User: The target is a DNA starvation/stationary phase protection protein from Pseudomonadota. How does this 94-residue minibinder sit on it?

Target: MMSQKVVENLKNVLADSYALYLKTQNYHWNVKGPHFNSLHLLFEGQYQDLAASIDEIAELIRALGEIAPGTWKEYEALTVIKDGDATLSADEMVKDLAEDQEKIVKNSLQKTLDAAEEIGDDVVVDAMVGRMTVHRKNKWMLNSSIA

Starting design: DDDDDEDEELERRLQQRAKEIEELMKMMEEYAKKFFKKRKKNGDDDDEDFEKILMNFKEEFKELMEQLLRIRKYLKKLARRKKRRKKKKKKKKN

Modelled complex:
């Protein structure tokens, strides 16, 4: 009951994470250019981390007594992450992904963290802090790749 | 008991996250020193792009510092909870 706000925001985190996972993997497949090797590996590491986190986020939702959303229609309706565009240049792909790291931090992750702190849900607080740390590092790594 | 084990795991995870943030801030500082020193040498330190990059760096660093302080606040909360549990266990024995 008091956890309803936390759960609804966790559903947004899950949707954003899956959307960003697919988008990062798509750019991993399609990136071209003189920095292909480094970007290919950077994107791979980032979407592999997202894949691992998705299960943890879904389990938090289940632990709070709700069904975890698990269809593309549900994710499309919930996410603020825009579809990737595989025709972008490598630099444009990097910028697009860096903006998404900021978007997920300032939106679904921050809202979930705030809601979890309000009701004293320490487990969700820890999980959200962990994800925010990773996404802030991802943003910096991506921005540093365009110089 | 189970509550103590969960708090110890949370403490360990939060300590690790604080360490990761500290390392990231250190990496950012080292990168910034090299970047701005190089641009001053080349006379590129007075353009719009330089000022934008500096402001972005300051904002990202500020956000990481705020997150680090939030983690430290939570670690204090866990420490107080642990102390309260020790007091309760002593009273039950008496």
């Amino acid at each position: 009951m008091m956890s309803q706000k936390v759960v609804e925001n966790l559903k947004n985190v899950l949707a954003d994470s899956y959307a960003l996972y697919l988008k990062t993997q798509n750019y991993h497949w399609n990136v071209k250019g003189p920095h292909f090797n480094s970007l290919h590996l950077l994107f791979e590491g980032q979407y592999q981390d997202l894949a691992a986190s998705i299960d943890e986020i879904a389990e938090l939702i289940r632990a709070l007594g709700e069904i975890a959303p698990g269809t593309w229609k549900e994710y499309e309706a919930l996410t603020v992450i825009k579809d990737g565009d595989a025709t972008l240049s490598a630099d444009e792909m990097v910028k697009d992904l860096a903006e998404d790291q900021e978007k997920i931090v300032k939106n679904s992750l921050q809202k979930t963290l705030d809601a979890a702190e309000e009701i004293g849900d320490d487990v969700v607080v820890d999980a959200m802090v962990g994800r925010m740390t990773v996404h802030r590092k991802n943003k910096w790594m991506l921005n540093s790749s365009i110089a | 008991d189970d509550d103590d084990d969960e708090d110890e795991e949370l403490e360990r995870r939060l300590q690790q996250r604080a360490k990761e943030i500290e390392e990231l801030m250190k990496m950012m500082e080292e990168y910034a020193k090299k970047f701005f020193k190089k641009r001053k040498k080349n006379g590129d330190d007075d353009d719009e792009d330089f000022e934008k990059i500096l402001m972005n760096f300051k904002e990202e660093f500020k956000e990481l510092m705020e997150q680090l302080l939030r983690i430290r606040k939570y670690l204090k909360k866990l420490a107080r909870r642990k102390k309260r549990r020790k007091k309760k266990k002593k009273k039950k024995k008496n």

Reply: Two binder helices lie against a largely helical face. The first runs from the target's Asp122 and Asp126 to its Trp140. The second runs back alongside, from the target's Lys139 past Val129 to an acidic patch of Asp114, Glu117 and Asp122. All structures and binding effects here are computed, not measured. Each step mutates the template, the best design so far.

User: What happens with Leu24 to Asn?

Reply: The binder's Leu24 rests against the target's Lys137 and Trp140. The mutation brings a large predicted loss, with no reliable placement of the binder. A short, polar amide is probably a poor cover for the tryptophan ring.

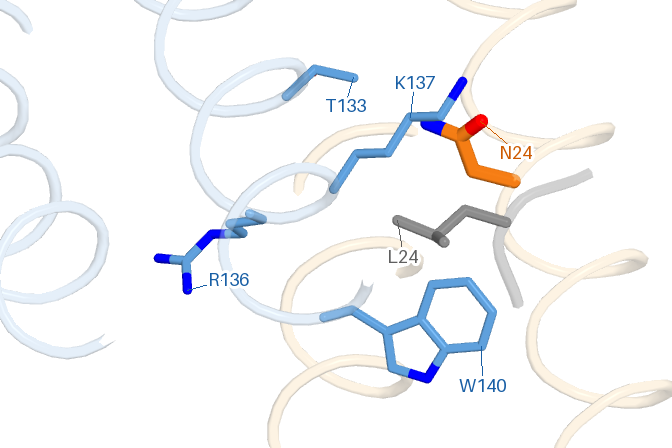
Leu24 to Asn near the target's Lys137 and Trp140, with the old side chain gray, the new one orange and target residues blue. Each close-up shows one of several predicted models, with close polar atoms joined by dashes; the text counts only contacts that most of the models share.

User: And Arg17 to Gln with Met28 to Val?

Reply: Arg17 forms a salt bridge with the target's Asp126 and lies over Val129 and Gly130; Met28 touches the target's Trp140. Predicted binding is about the same, so the template stays. Gln17 gives up Asp126 but keeps the other contacts, and Val28 still reaches the ring, suggesting the bridge is dispensable in this pairing.

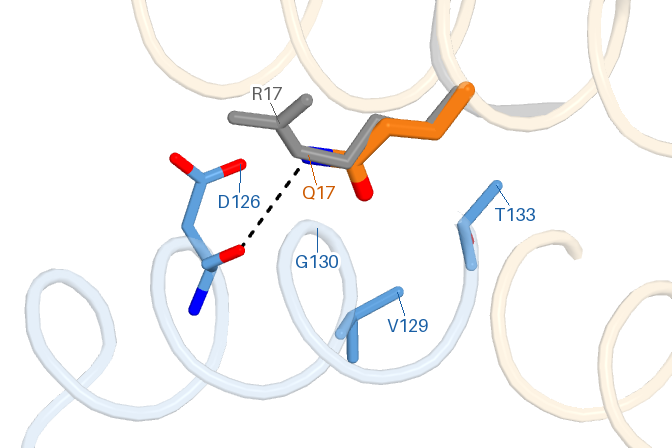
Arg17 to Gln beside the target's Asp126, Val129 and Gly130.

User: What about Phe57 to His?

Reply: Phe57 has no lasting contact with the target. The mutant is predicted to bind more tightly and becomes the template. His57 makes no steady contact either. Elsewhere, the binder's Glu60 gains a salt bridge to the target's Arg136 while its Gln67 loses a hydrogen bond there, so the benefit may be indirect.

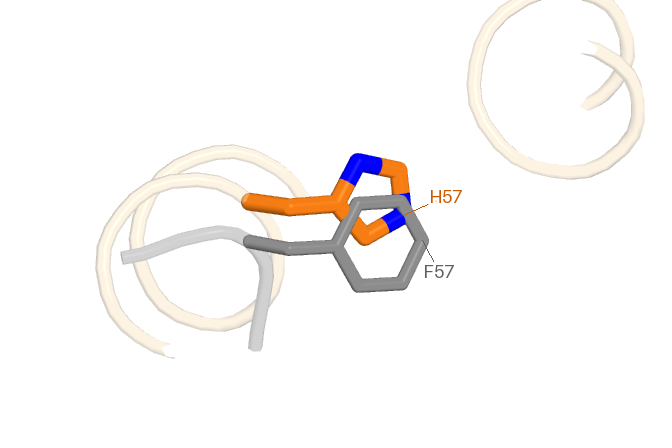
Phe57 to His, with no target residue close enough to draw.

User: Suppose Arg17 goes to Val and Tyr74 to Trp.

Reply: Arg17 pairs with the target's Asp126, and Tyr74 leans on its Glu117 and Val125. This design is predicted to bind far more weakly and has no convincing bound arrangement. Valine may reach too little or tryptophan may crowd the site; the effects cannot be separated.

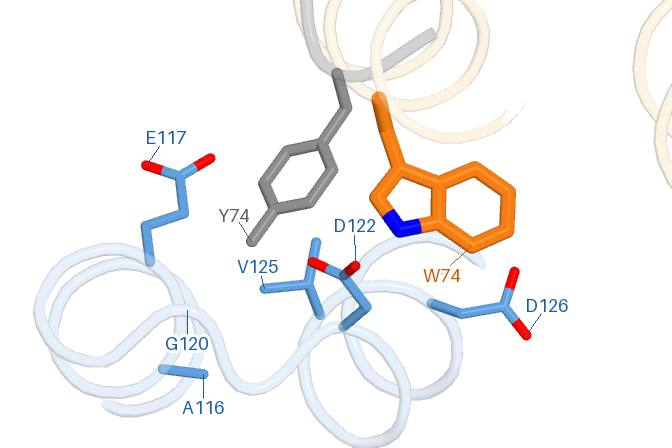
Tyr74 to Trp near the target's Glu117, Asp122 and Val125.

User: How does Leu10 to Tyr fare?

Reply: Leu10 sits against the target's Asp122 and Asp126. The result is a predicted loss. Tyr10 touches the same residues, but the binder's Leu14 leaves Asp126 and its Arg70 loses a bridge to the target's Asp114. The larger ring may nudge the helices out of position.

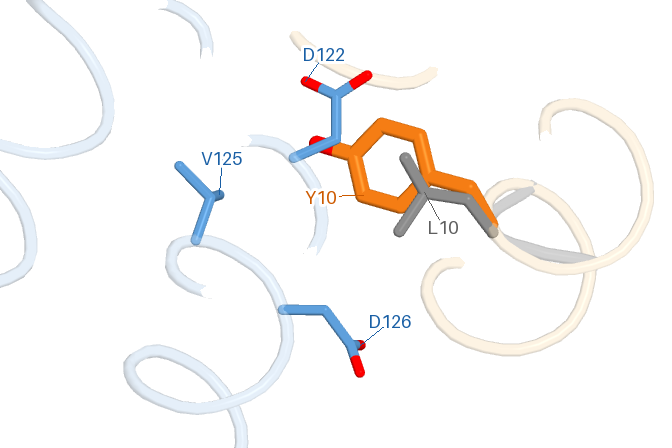
Leu10 to Tyr beside the target's Asp122 and Asp126.

User: Arg17 to Ile together with Gln67 to Trp?

Reply: Arg17 bridges to the target's Asp126, while Gln67 hydrogen-bonds to the target's Thr133 and Val129 backbone. A large predicted loss follows, leaving the binder's position uncertain. Tryptophan may be too bulky mid-interface, though Ile17 could equally be responsible.

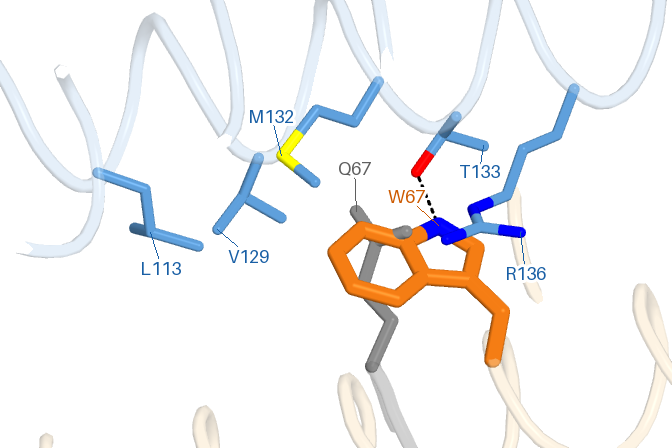
Gln67 to Trp near the target's Val129, Met132 and Thr133.

User: What does Glu60 to Trp do?

Reply: Glu60 forms salt bridges with the target's Arg136 and Lys139, though it is also near the like-charged Glu102. The mutant is predicted to bind much more weakly, and no dependable complex emerges. Replacing an acid with a large neutral ring likely suits this positive patch poorly.

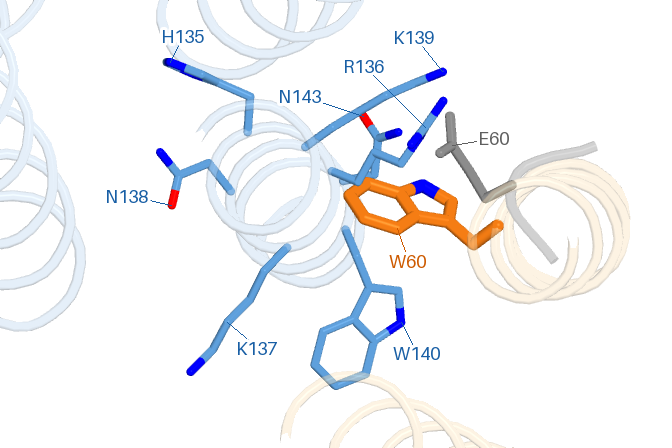
Glu60 to Trp near the target's Arg136, Lys139 and Trp140.

User: And Arg70 to Asn?

Reply: Arg70 lies along the target's Leu113 and forms salt bridges with Asp114 and Glu117. With the mutation, the design is predicted to bind more weakly. Asn70 holds no steady contact, presumably lacking both the reach and the charge for these acids.

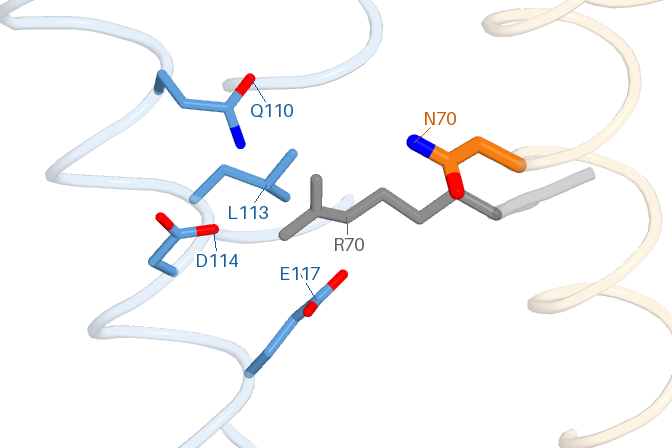
Arg70 to Asn facing the target's Leu113, Asp114 and Glu117.

User: What about Leu14 to Asn?

Reply: Leu14 touches the target's Asp126. The predicted loss is large, and the binder cannot be placed with confidence. That contact hardly explains it, since it also vanishes in the neutral Gln17 and Val28 design. Asparagine may instead weaken the binder's helix or its internal packing.

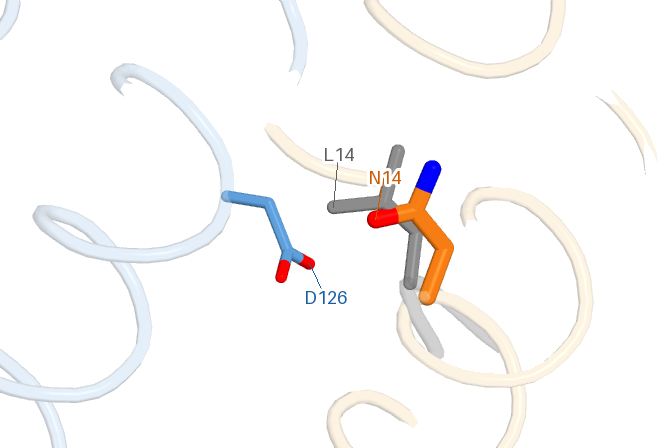
Leu14 to Asn near the target's Asp126.

User: How about Glu60 to Asp plus Gln67 to Leu?

Reply: Glu60 pairs with the target's Arg136 and Lys139, and Gln67 hydrogen-bonds to its Val129 and Thr133. Together the mutations give a predicted gain and join His57 in the template. Asp60 keeps the Lys139 bridge, loses Arg136 and is clear of the target's Glu102. Leu67 nestles against the target's Met132 and Thr133. Better nonpolar contact or less repulsion could be the reason, but neither mutation is tested alone.

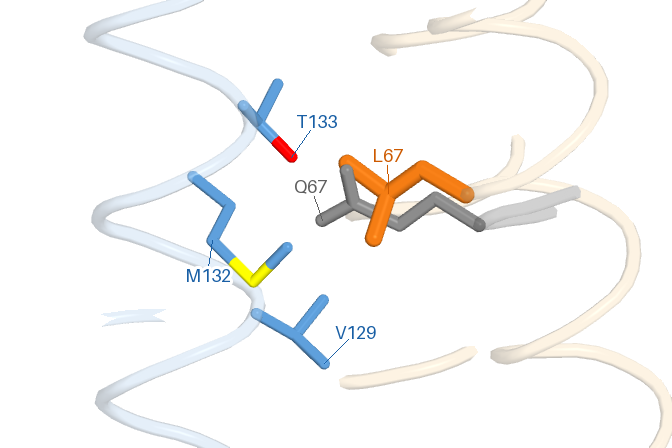
Gln67 to Leu beside the target's Val129, Met132 and Thr133.

User: And Asn56 to Gln with Glu63 to Gly?

Reply: Asn56 makes no steady target contact. Glu63 bridges to the target's Arg136 and Lys139 but sits near its Glu102. This design is predicted to bind more tightly, so both mutations enter the template. Gln56 reaches the target's Asn143, and Gly63 only grazes Arg136. The binder's Asp60 now also meets Trp140 and hydrogen-bonds to Asn143. Longer reach at 56, or less bulk and repulsion at 63, may let this stretch settle closer.

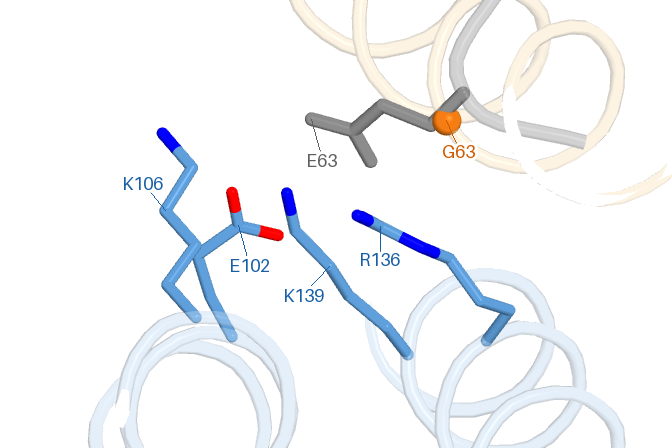
Glu63 to Gly near the target's Glu102, Arg136 and Lys139.

User: What does Lys73 to Gln do?

Reply: Lys73 does not steadily touch the target. The prediction is essentially unchanged, and the template stays. Gln73 is also out of contact, so this charge seems to matter little.

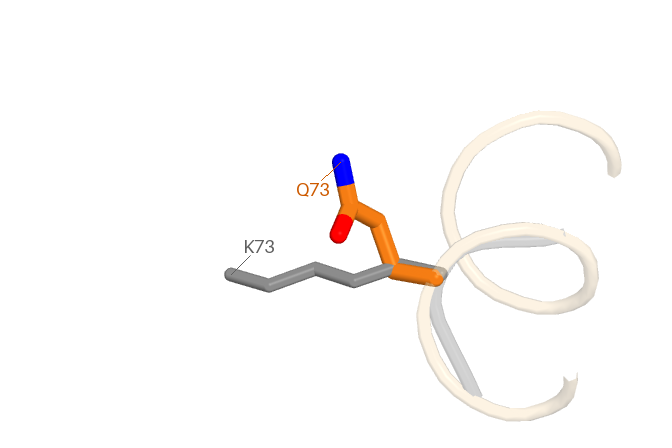
Lys73 to Gln, with no target residue within drawing range.

User: Met27 to Glu along with Lys62 to Arg?

Reply: Met27 just brushes the target's Trp140, and Lys62 has no stable target partner. Predicted binding holds level, so neither is adopted. Glu27 lies against the ring and Arg62 stays clear of the target, suggesting tolerant positions at the margins.

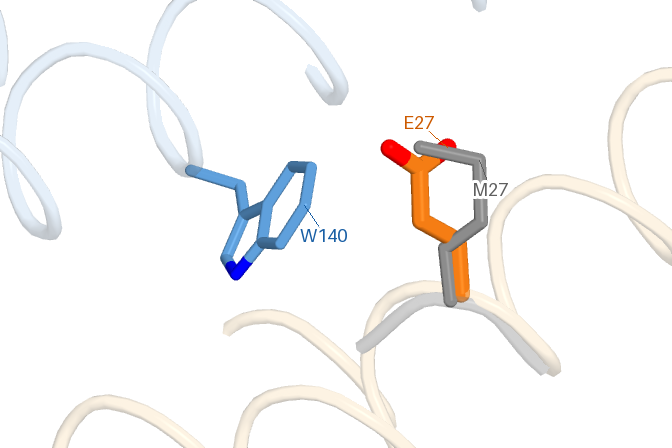
Met27 to Glu beside the target's Trp140.

User: And Ile53 to Thr?

Reply: Ile53 has no persistent target contact. There is no real predicted change, and isoleucine remains. Thr53 skims the target's terminal Ala147, probably too lightly to matter.

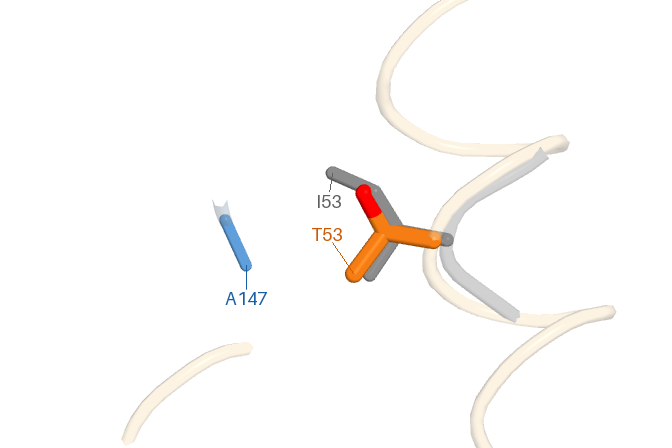
Ile53 to Thr near the target's Ala147.

User: What about Asn94 to Gln?

Reply: Asn94 ends the binder in a loop, without steady target contact. The mutant is predicted to bind about as well, and the template stands. Gln94 finds no partner either, as one might expect of a similar amide at the chain's tip.

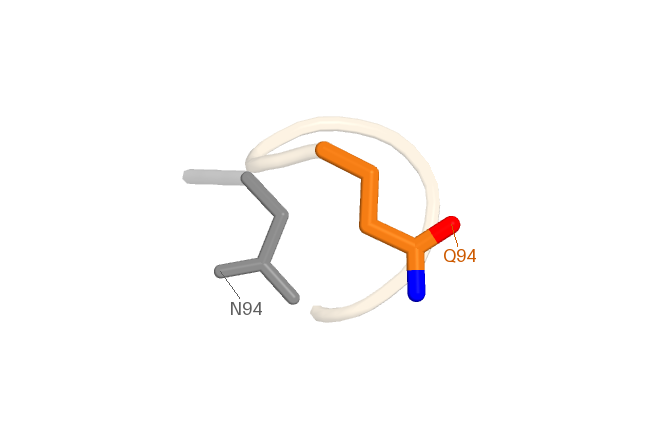
Asn94 to Gln, with no target residue near enough to show.

User: How do Arg17 to His and Tyr31 to Trp fare?

Reply: Arg17 bridges to the target's Asp126 and covers Val129 and Gly130; Tyr31 rests on its Trp140 and Ser144. The pair yields a predicted loss. His17 hydrogen-bonds to Asp126 and keeps Val129 but not Gly130, while Trp31 keeps Trp140 and trades Ser144 for Ala147. Either ring may fit less well. The missing salt bridge is a doubtful explanation, because Gln17 lacks it too.

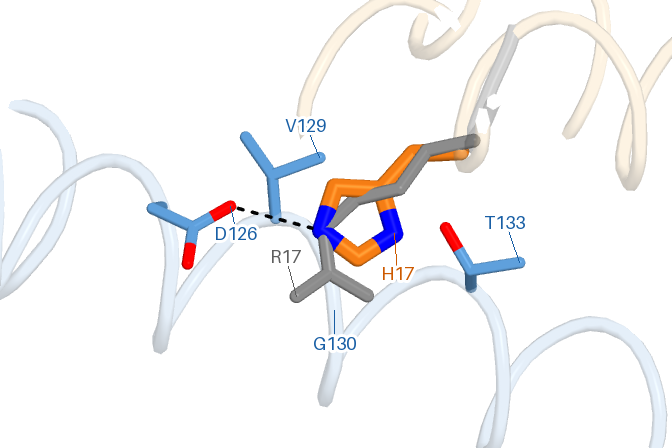
Arg17 to His near the target's Asp126, Val129 and Gly130.

User: And Asp49 to His with Lys87 to Ala?

Reply: Neither original residue holds a target contact. The predicted effect is neutral, leaving the template as it is. His49 only flanks the target's Ala147 and Ala87 stays out of contact, so both seem peripheral.

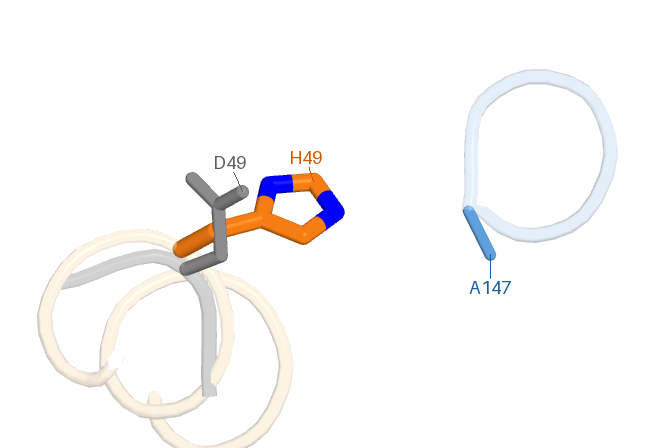
Asp49 to His near the target's Ala147.

User: Which design is best overall?

Reply: The one carrying Asn56 to Gln, Phe57 to His, Glu60 to Asp, Glu63 to Gly and Gln67 to Leu, all on the second helix. It is predicted to bind far more tightly than the start, with a confidently modelled interface.

Final design: DDDDDEDEELERRLQQRAKEIEELMKMMEEYAKKFFKKRKKNGDDDDEDFEKILMQHKEDFKGLMELLLRIRKYLKKLARRKKRRKKKKKKKKN

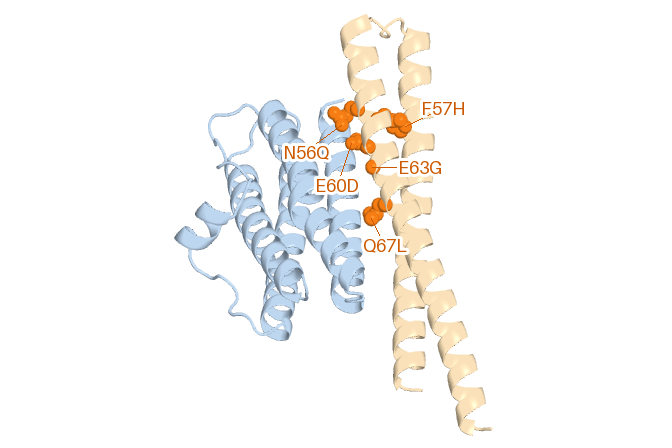
The final complex, with the target pale blue, the binder pale orange and side chains that differ from the start as orange spheres.

User: So what does this target want from a binder?

Reply: The predictions favor nonpolar contact along the middle and matching charges to either side. On the first helix, they favor leucine at binder position 24 against the target's Trp140, flanked by Met28 and Tyr31, and leucines at 10 and 14 near the target's Asp126. Binder position 17 covers the target's Val129 and Gly130 with arginine, though glutamine passes alongside Val28.

On the second helix, they favor an acid at 60 facing the target's Lys139, a long positive side chain at 70 for its Asp114 and Glu117, and histidine over phenylalanine at 57. Leu67 is favored together with Asp60, and Gln56 together with Gly63.

They argue against asparagine at binder positions 14, 24 and 70, tyrosine at 10 and tryptophan at 60. Tryptophan at 31, 67 or 74 and valine, isoleucine or histidine at 17 are also suspect, though their predicted losses come only from paired mutations.